Mutating a nanobody against a bacterial nicotinamidase

The starting design is a 122-residue nanobody that sets all three CDRs against a mostly loop-built surface of a bacterial nicotinamidase.

Target sequence: MDSLVIVDCQYDFIDGSLACSGSHEAVAYLINFINRHEMEVLYTSDWHSPANRSFKVNGGIWPIHCVAGEKGSALDRHFFADIIDVKNRPNEENIFHKGMDDIVEEYSAFHGINKKGIPLGTMVTDHVYVGGIASEYCVKETVFELLKAGHKVTLLVKGLGYVDYNGHLVAIDAMKKLGVEILE

Starting nanobody: QVQLVESGGGLVQAGGSLRLSCAASGRTSEIYVMAWFRRAPGKEREFVAAIHVGFGFTYYTDSVKGRFTISRDHAKNTVSLQMNSLRPEDTAVYYCAAARRPSGFQEDYDSWGQGTRVTVSA

Co-folded model of the target and the binder:
């Protein structure tokens, strides 16, 4: 059984303060993919304190986003409602939080931790499917860490949200050149 | 590695305008933020402006707000700084910088250009 990593499908990246293109379509595709394939599903989330130094109010350049426990940090509700196999719905064991350190910018979800403190990178299988938001940043960085750890990675292109379409294409090409299988 | 090359510096009278450009090459997919810093004679290097290359969010130090505009040309991997209503105190060497982290702090920037000199005469 392979694993699927769903990167940062959170409201702030879908239609909130950092809304990305294609995010709604990506979420719908990923849910359909989960319902049609036998996989272990793992979710990642940006999970910032209000004091995060990347925010404009704290000297950075990001708008406030994905603050722990607020609506913008929540995973899309359809992952809870529309996944047939209840074990693959988001829960305390399969949600991995990143970005909790106020002074470290953590793009990759590889070292994200669940409620028990278990890192995502120790929970994935040898072959990992990846989708989520955004192609150019957290998705790409997570894929790079998975490759560095020796995993085979398949990228679900229709399951990607992105900031800029050209940047999205560049990111996909960069991952392909490093040996990522591209599933269109 | 990322290489940054500034251009557009020169001599201009107070009240005038100048446009700086910074061209990025190399591993540009590693660039998430581009910024301008400046060093006036006898002073420390200070932050001027930054732009997130994807989202386009901008940030300016207070002394340049309303006079300077940072912008990005997606097709050319180029960031520009349009400097209007220039003052003698804007005289400095201007440096382009790139980072993965969105910051106004120079220690967070991984790559730096050689700098371009701007002189504003009274």
């Amino acid at each position: 059984m392979d694993s699927l990593v769903i990167v940062d499908c959170q409201y702030d990246f879908i239609d909130g303060s950092l809304a990305c293109s294609g995010s709604h379509e990506a979420v719908a595709y990923l849910i359909n993919f989960i319902n049609r394939h036998e996989m272990e599903v793992l979710y990642t989330s940006d999970w910032h304190s209000p004091a995060n130094r990347s925010f404009k109010v704290n000297g950075g350049i990001w708008p406030i986003h994905c603050v722990a426990g607020e609506k913008g940090s929540a995973l899309d509700r359809h992952f809870f409602a529309d996944i047939i196999d209840v074990k693959n719905r988001p829960n305390e064991e399969n949600i991995f939080h990143k970005g909790m350190d106020d002074i470290v910018e953590e793009y990759s979800a590889f070292h994200g931790i669940n409620k028990k403190g278990i890192p995502l990178g120790t929970m994935v299988t040898d072959h990992v499917y990846v989708g989520g938001i955004a192609s150019e940043y957290c998705v790409k960085e997570t894929v790079f860490e998975l490759l560095k750890a020796g995993h085979k990675v398949t990228l679900l292109v229709k399951g990607l949200g992105y900031v800029d379409y050209n940047g999205h294409l560049v990111a996909i090409d960069a991952m392909k050149k490093l040996g990522v299988e591209i599933l269109e | 590695q990322v290489q940054l090359v500034e251009s557009g510096g020169g001599l201009v009278q107070a009240g005038g305008s100048l446009r700086l450009s910074c061209a990025a090459s190399g591993r540009t997919s590693e660039i998430y933020v581009m910024a301008w810093f400046r060093r006036a004679p006898g002073k420390e290097r200070e932050f001027v402006a930054a732009i997130h290359v994807g989202f386009g969010f901008t940030y300016y130090t207070d002394s340049v707000k309303g006079r300077f505009t940072i912008s990005r040309d997606h097709a050319k991997n180029t960031v520009s700084l349009q400097m209007n209503s220039l003052r003698p105190e804007d005289t400095a060497v201007y440096y382009c910088a790139a980072a993965r982290r969105p910051s106004g702090f120079q220690e967070d920037y991984d790559s730096w250009g050689q700098g371009t000199r701007v002189t504003v005469s009274a």

Numbering is sequential along each chain, not by an antibody scheme. All structures are computed, and each effect on binding reflects a model's assessment of the interface, not a measurement.

In CDR2, H52, F55, F57 and Y59 cover a largely hydrophobic patch of target L18, C20, I61, W62, P63, Y137 and V163. In CDR1, Y32 lies against target Y107 and Y137, V33 meets target I61, and the S29 backbone hydrogen-bonds to target K140. In CDR3, R100 forms a salt bridge with target E141, while R101, P102 and F105 rest on target loops. Each mutant is compared with the parent sequence, the best design so far.

1. G to Y at position 104, in CDR3, lowers predicted affinity. Glycine only grazes target G59, whereas tyrosine packs against it, so the contacts do not explain the decline. The parent sequence stays.

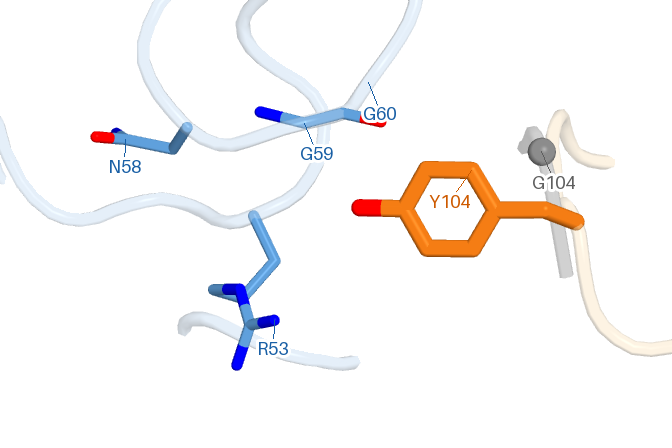
G to Y at position 104, with the old side chain gray, the new one orange, and target R53, N58, G59 and G60 blue. The close-ups each come from a single predicted structure, whose polar contacts are dashed; the text follows the consensus of the predictions, so the two can differ.

2. V to T at position 53, F to W at position 55 and G to Y at position 104 give a poorer predicted binder, which is dropped. In the parent sequence, V53 has no steady partner, while F55 contacts target L18, C20, W62 and V163. The mutant cannot be placed reliably, leaving the cause unresolved.

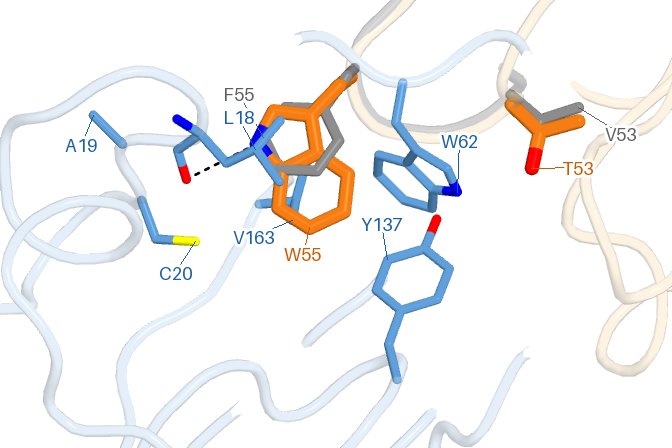
F to W at position 55 and V to T at position 53, with target L18, C20, W62 and V163.

3. Y to D at position 32, F to L at position 55 and R to L at position 101 are together predicted to be very harmful, and are discarded. No dependable binding mode emerges. Losing two contacting rings and the R101 hydrogen bond to the target I103 backbone could all contribute.

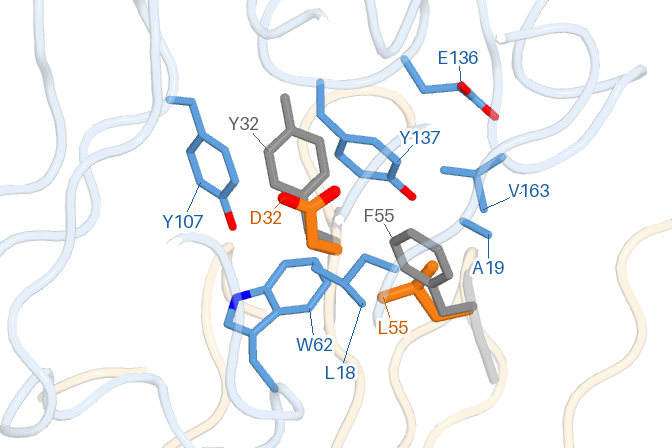
F to L at position 55 and Y to D at position 32, overlaid on the parent pose with target L18, W62, Y107 and Y137.

4. P to Y at position 102, in CDR3, is predicted to be roughly neutral, so proline stays. Proline touches target I61, W62 and E105; tyrosine touches target G60 and I61. Binder G54 gains a backbone hydrogen bond to target Y137, while binder V33 and Y59 lose target I61. The gains and losses may cancel.

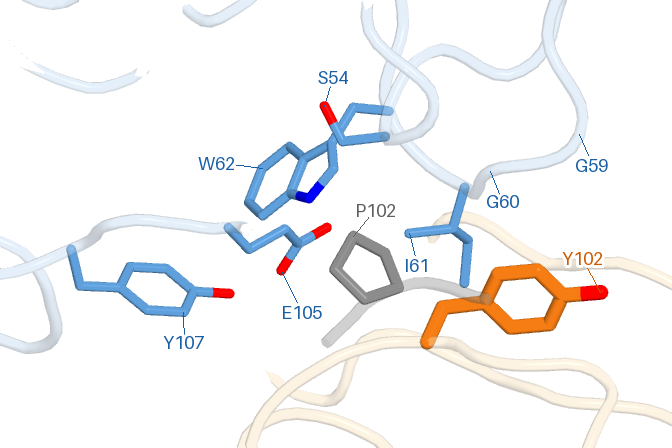
P to Y at position 102, among target G60, I61, W62 and E105.

5. With F to R at position 55, R to G at position 100 and P to A at position 102, predicted affinity is much lower, and none is kept. The mutant's placement is uncertain. It plausibly suffers from putting charge in the hydrophobic patch, removing the salt bridge to target E141 and losing the proline's packing.

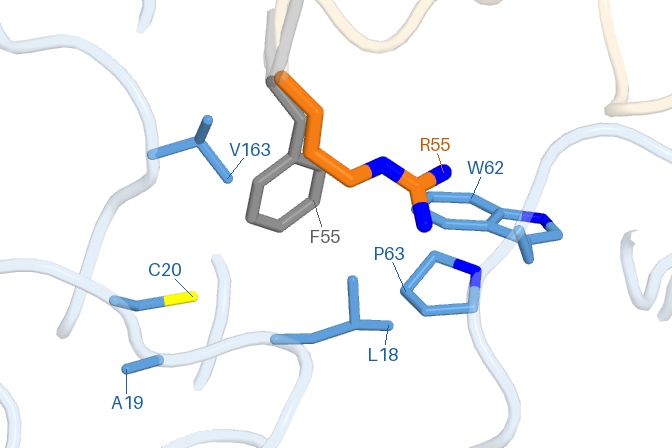
F to R at position 55, overlaid on the parent pose with target L18, C20, W62 and V163.

6. Y to M at position 32 has a strongly negative predicted effect and is rejected. Tyrosine packs against target Y107 and Y137 and hydrogen-bonds to target E141. The mutant has no trustworthy pose, perhaps because methionine offers neither ring nor hydroxyl.

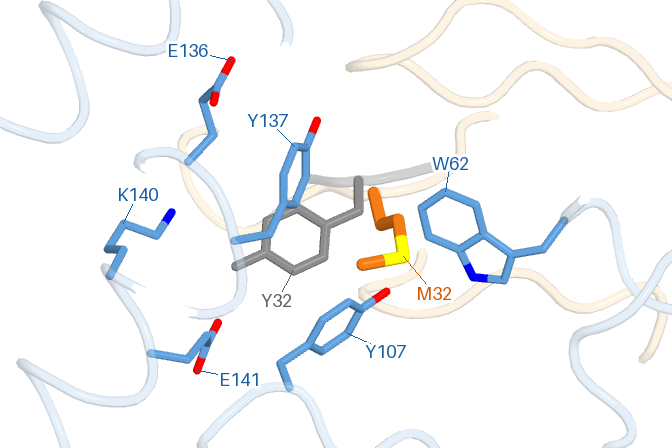
Y to M at position 32, overlaid on the parent pose with target Y107, Y137 and E141.

7. Y to I at position 32 makes a far poorer predicted binder, again without a settled pose. As with methionine, hydrophobicity alone seems insufficient beside the target's tyrosines and E141. Binder Y32 stays.

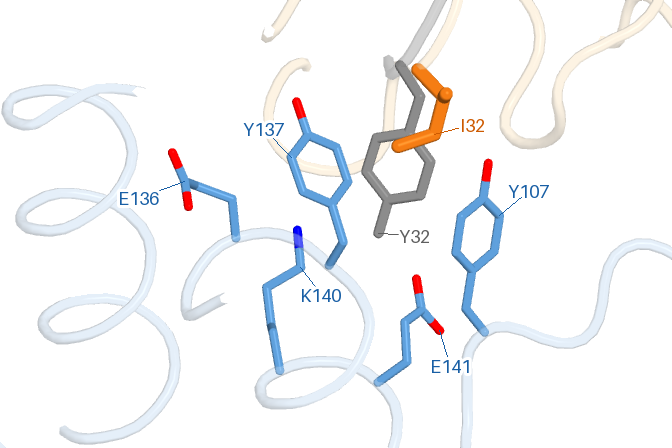
Y to I at position 32, overlaid on the parent pose with target Y107, Y137, K140 and E141.

8. H to D at position 52, F to W at position 55 and G to Y at position 104 raise predicted affinity. Binder D52 keeps histidine's contacts with target I61 and W62, loses target Y137 and adds a hydrogen bond to target W62. The larger W55 retains phenylalanine's partners, reaches target Y137 and hydrogen-bonds to the target backbone at L18 and A19. Binder Y104 meets target G59, the binder G54 backbone bonds to target Y137, and binder P102 trades target E105 for S54. Since W55 and Y104 also occur in mutant 2, D52 may matter, but no mutant isolates it. All three enter the parent sequence.

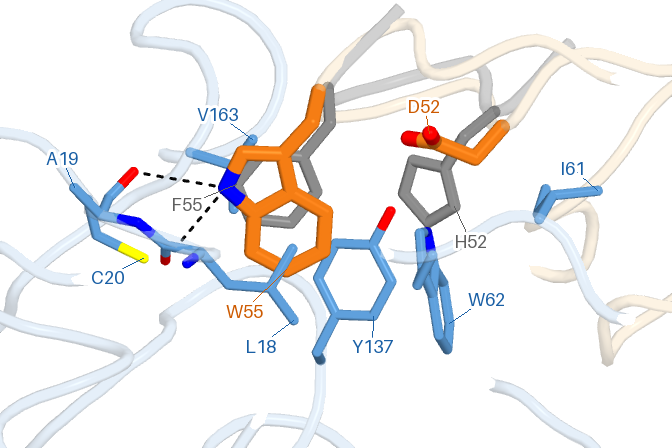
F to W at position 55 and H to D at position 52, with target L18, A19, I61, W62 and Y137.

9. T to Y at position 58, in CDR2, is predicted to be highly deleterious and is not kept. Threonine only brushes target K56, and the mutant cannot be positioned confidently, so direct contacts offer little explanation.

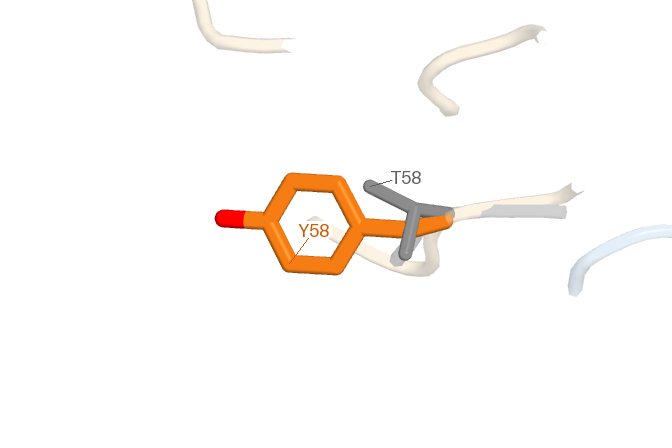
T to Y at position 58, overlaid on the parent pose, with no target residue near enough to draw.

10. R to G at position 101 sharply lowers predicted affinity, so arginine stays. It lies against target E105, where its positive charge suits the acidic neighbor. Glycine removes that side chain and may loosen CDR3, though the mutant's pose is too uncertain to tell.

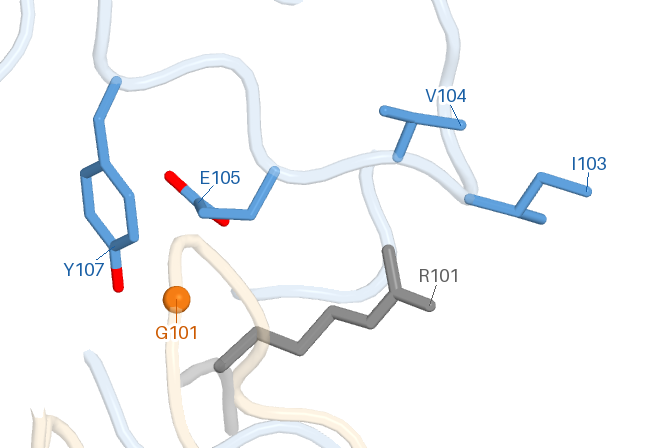
R to G at position 101, overlaid on the parent pose with target I103, V104, E105 and Y107.

11. For Y to W at position 59, the predicted effect is negative, and tyrosine remains. Tryptophan keeps the contact with target K56 and packs against target I61, which binder D52 loses. The larger ring may crowd its neighbors, but these contacts give no clear cause.

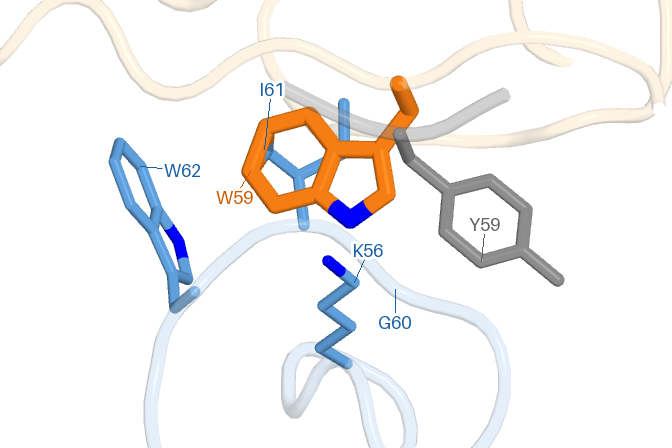
Y to W at position 59, with target K56, G60, I61 and W62.

12. R to N at position 101 is predicted to be very harmful and is set aside. Like glycine, asparagine yields no reliable complex, suggesting that arginine's reach or charge matters beside target E105.

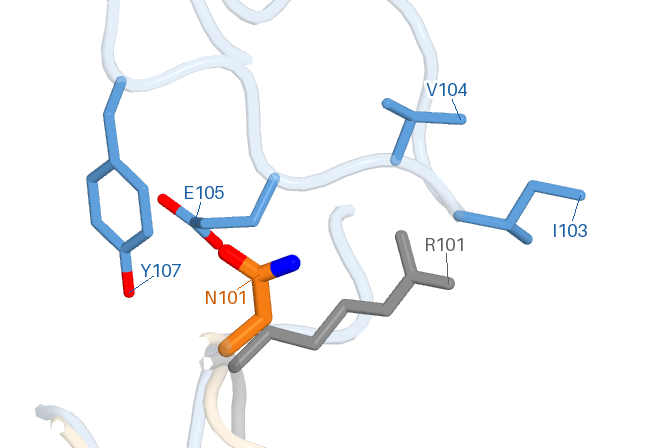
R to N at position 101, overlaid on the parent pose with target I103, V104, E105 and Y107.

13. W to G at position 55, F to V at position 57 and R to K at position 100 produce a much poorer predicted binder, which is discarded. Its placement is unresolved. Two rings covering target L18 and W62 disappear, and lysine may not reproduce arginine's salt bridge to target E141, but these effects cannot be separated.

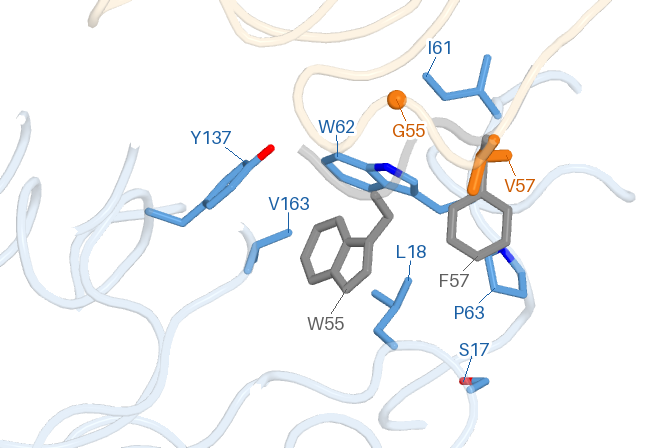
F to V at position 57 and W to G at position 55, overlaid on the parent pose with target L18, W62, P63 and V163.

14. After D to Y at position 52, predicted affinity is far lower, so aspartate stays. It fits against target I61 and W62 and hydrogen-bonds to the latter. The mutant lacks a convincing pose, possibly because tyrosine is too bulky here.

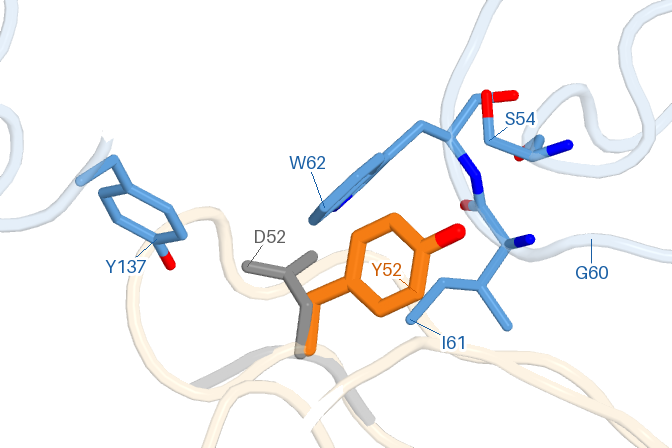
D to Y at position 52, overlaid on the parent pose with target I61, W62 and Y137.

15. D to F at position 52 is predicted to be strongly deleterious and is rejected. Phenylalanine cannot supply the side-chain hydrogen bond to target W62, and placement is again uncertain. Together with mutant 14, this suggests a site suited to smaller polar residues.

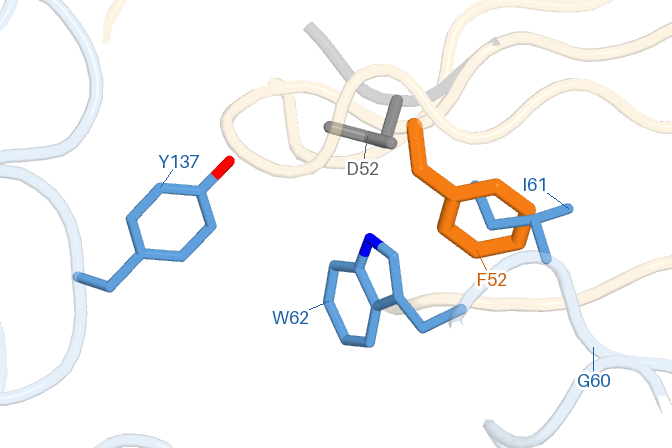
D to F at position 52, overlaid on the parent pose with target G60, I61, W62 and Y137.

16. I to L at position 51 has a large negative predicted effect, leaving the parent sequence unchanged. Isoleucine makes only glancing contact with target I61, and the mutant has no dependable pose. Contacts do not account for this; isoleucine may support the shape of CDR2.

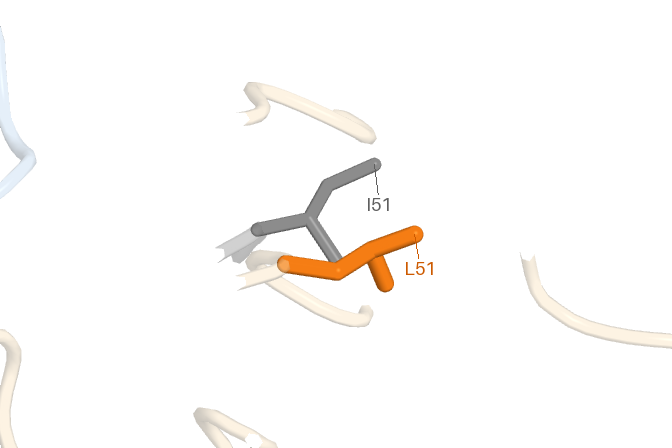
I to L at position 51, with no target residue close enough to show.

17. F to Y at position 105, in CDR3, is predicted to be beneficial and joins the parent sequence. Phenylalanine packs against target R53, whereas tyrosine only skims target R53, N58 and G59. Binder P102 regains target E105. The hydroxyl may suit this polar loop, although such light contacts explain little.

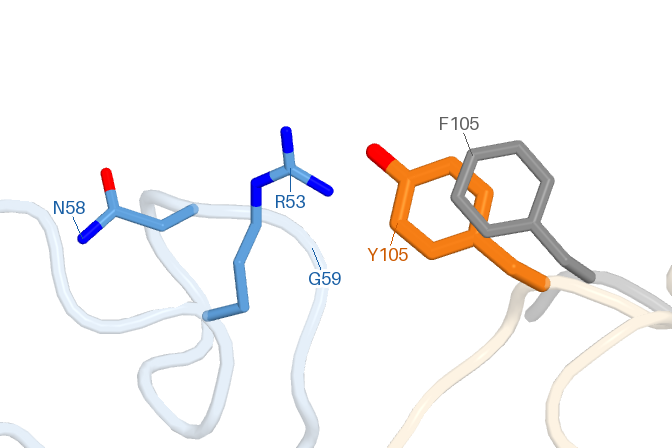
F to Y at position 105, with target R53, N58 and G59.

18. Y to A at position 104 gives a better predicted binder and is kept. Alanine gives up the ring's packing against target G59 but preserves the backbone hydrogen bond to it. Binder P102 gains a backbone-to-backbone bond with target I61, and binder Y105 bonds to the target N58 backbone. Target I61 picks up binder A50 while losing binder D52 and Y59. A small side chain may let CDR3 settle closer, consistent with tyrosine's predicted cost in mutant 1.

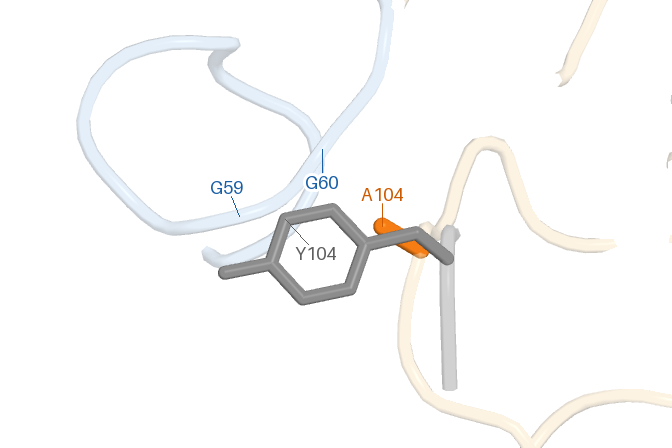
Y to A at position 104, with target G59 and G60.

The best design overall is mutant 18, a far better predicted binder than the start, with a confidently modelled interface. It carries H to D at position 52, F to W at position 55, G to A at position 104 and F to Y at position 105.

Final sequence: QVQLVESGGGLVQAGGSLRLSCAASGRTSEIYVMAWFRRAPGKEREFVAAIDVGWGFTYYTDSVKGRFTISRDHAKNTVSLQMNSLRPEDTAVYYCAAARRPSAYQEDYDSWGQGTRVTVSA

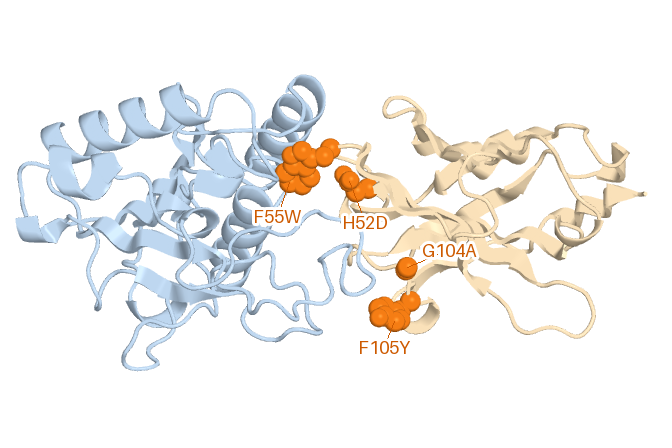
The whole final complex, with the target pale blue, the binder pale orange and side chains that differ from the start as orange spheres.

Against this target, the predictions favor aromatic cover of the hydrophobic patch around its L18 and W62. Binder W55 and F57 provide it, with W55 also hydrogen-bonding to the target A19 backbone and a compact, polar D52 beside target W62. The gain from D52 and W55 is seen only in combination.

The predictions also favor tyrosine at binder position 32, which in the final model packs against target Y107 and Y137 and hydrogen-bonds to target K140 and E141. Long, positive side chains at binder positions 100 and 101 face target E141 and E105. Binder P102, a small A104 and Y105 form hydrogen bonds to the target backbone at I61, G59 and N58, respectively.

The changes to avoid, by these predictions, are aliphatic replacements for binder Y32, short residues at 101, large rings at 52, and extra bulk at 58, 59 or, beyond alanine, 104. Binder I51 is also best retained: it hardly meets the target, yet even leucine there is predicted to be very harmful.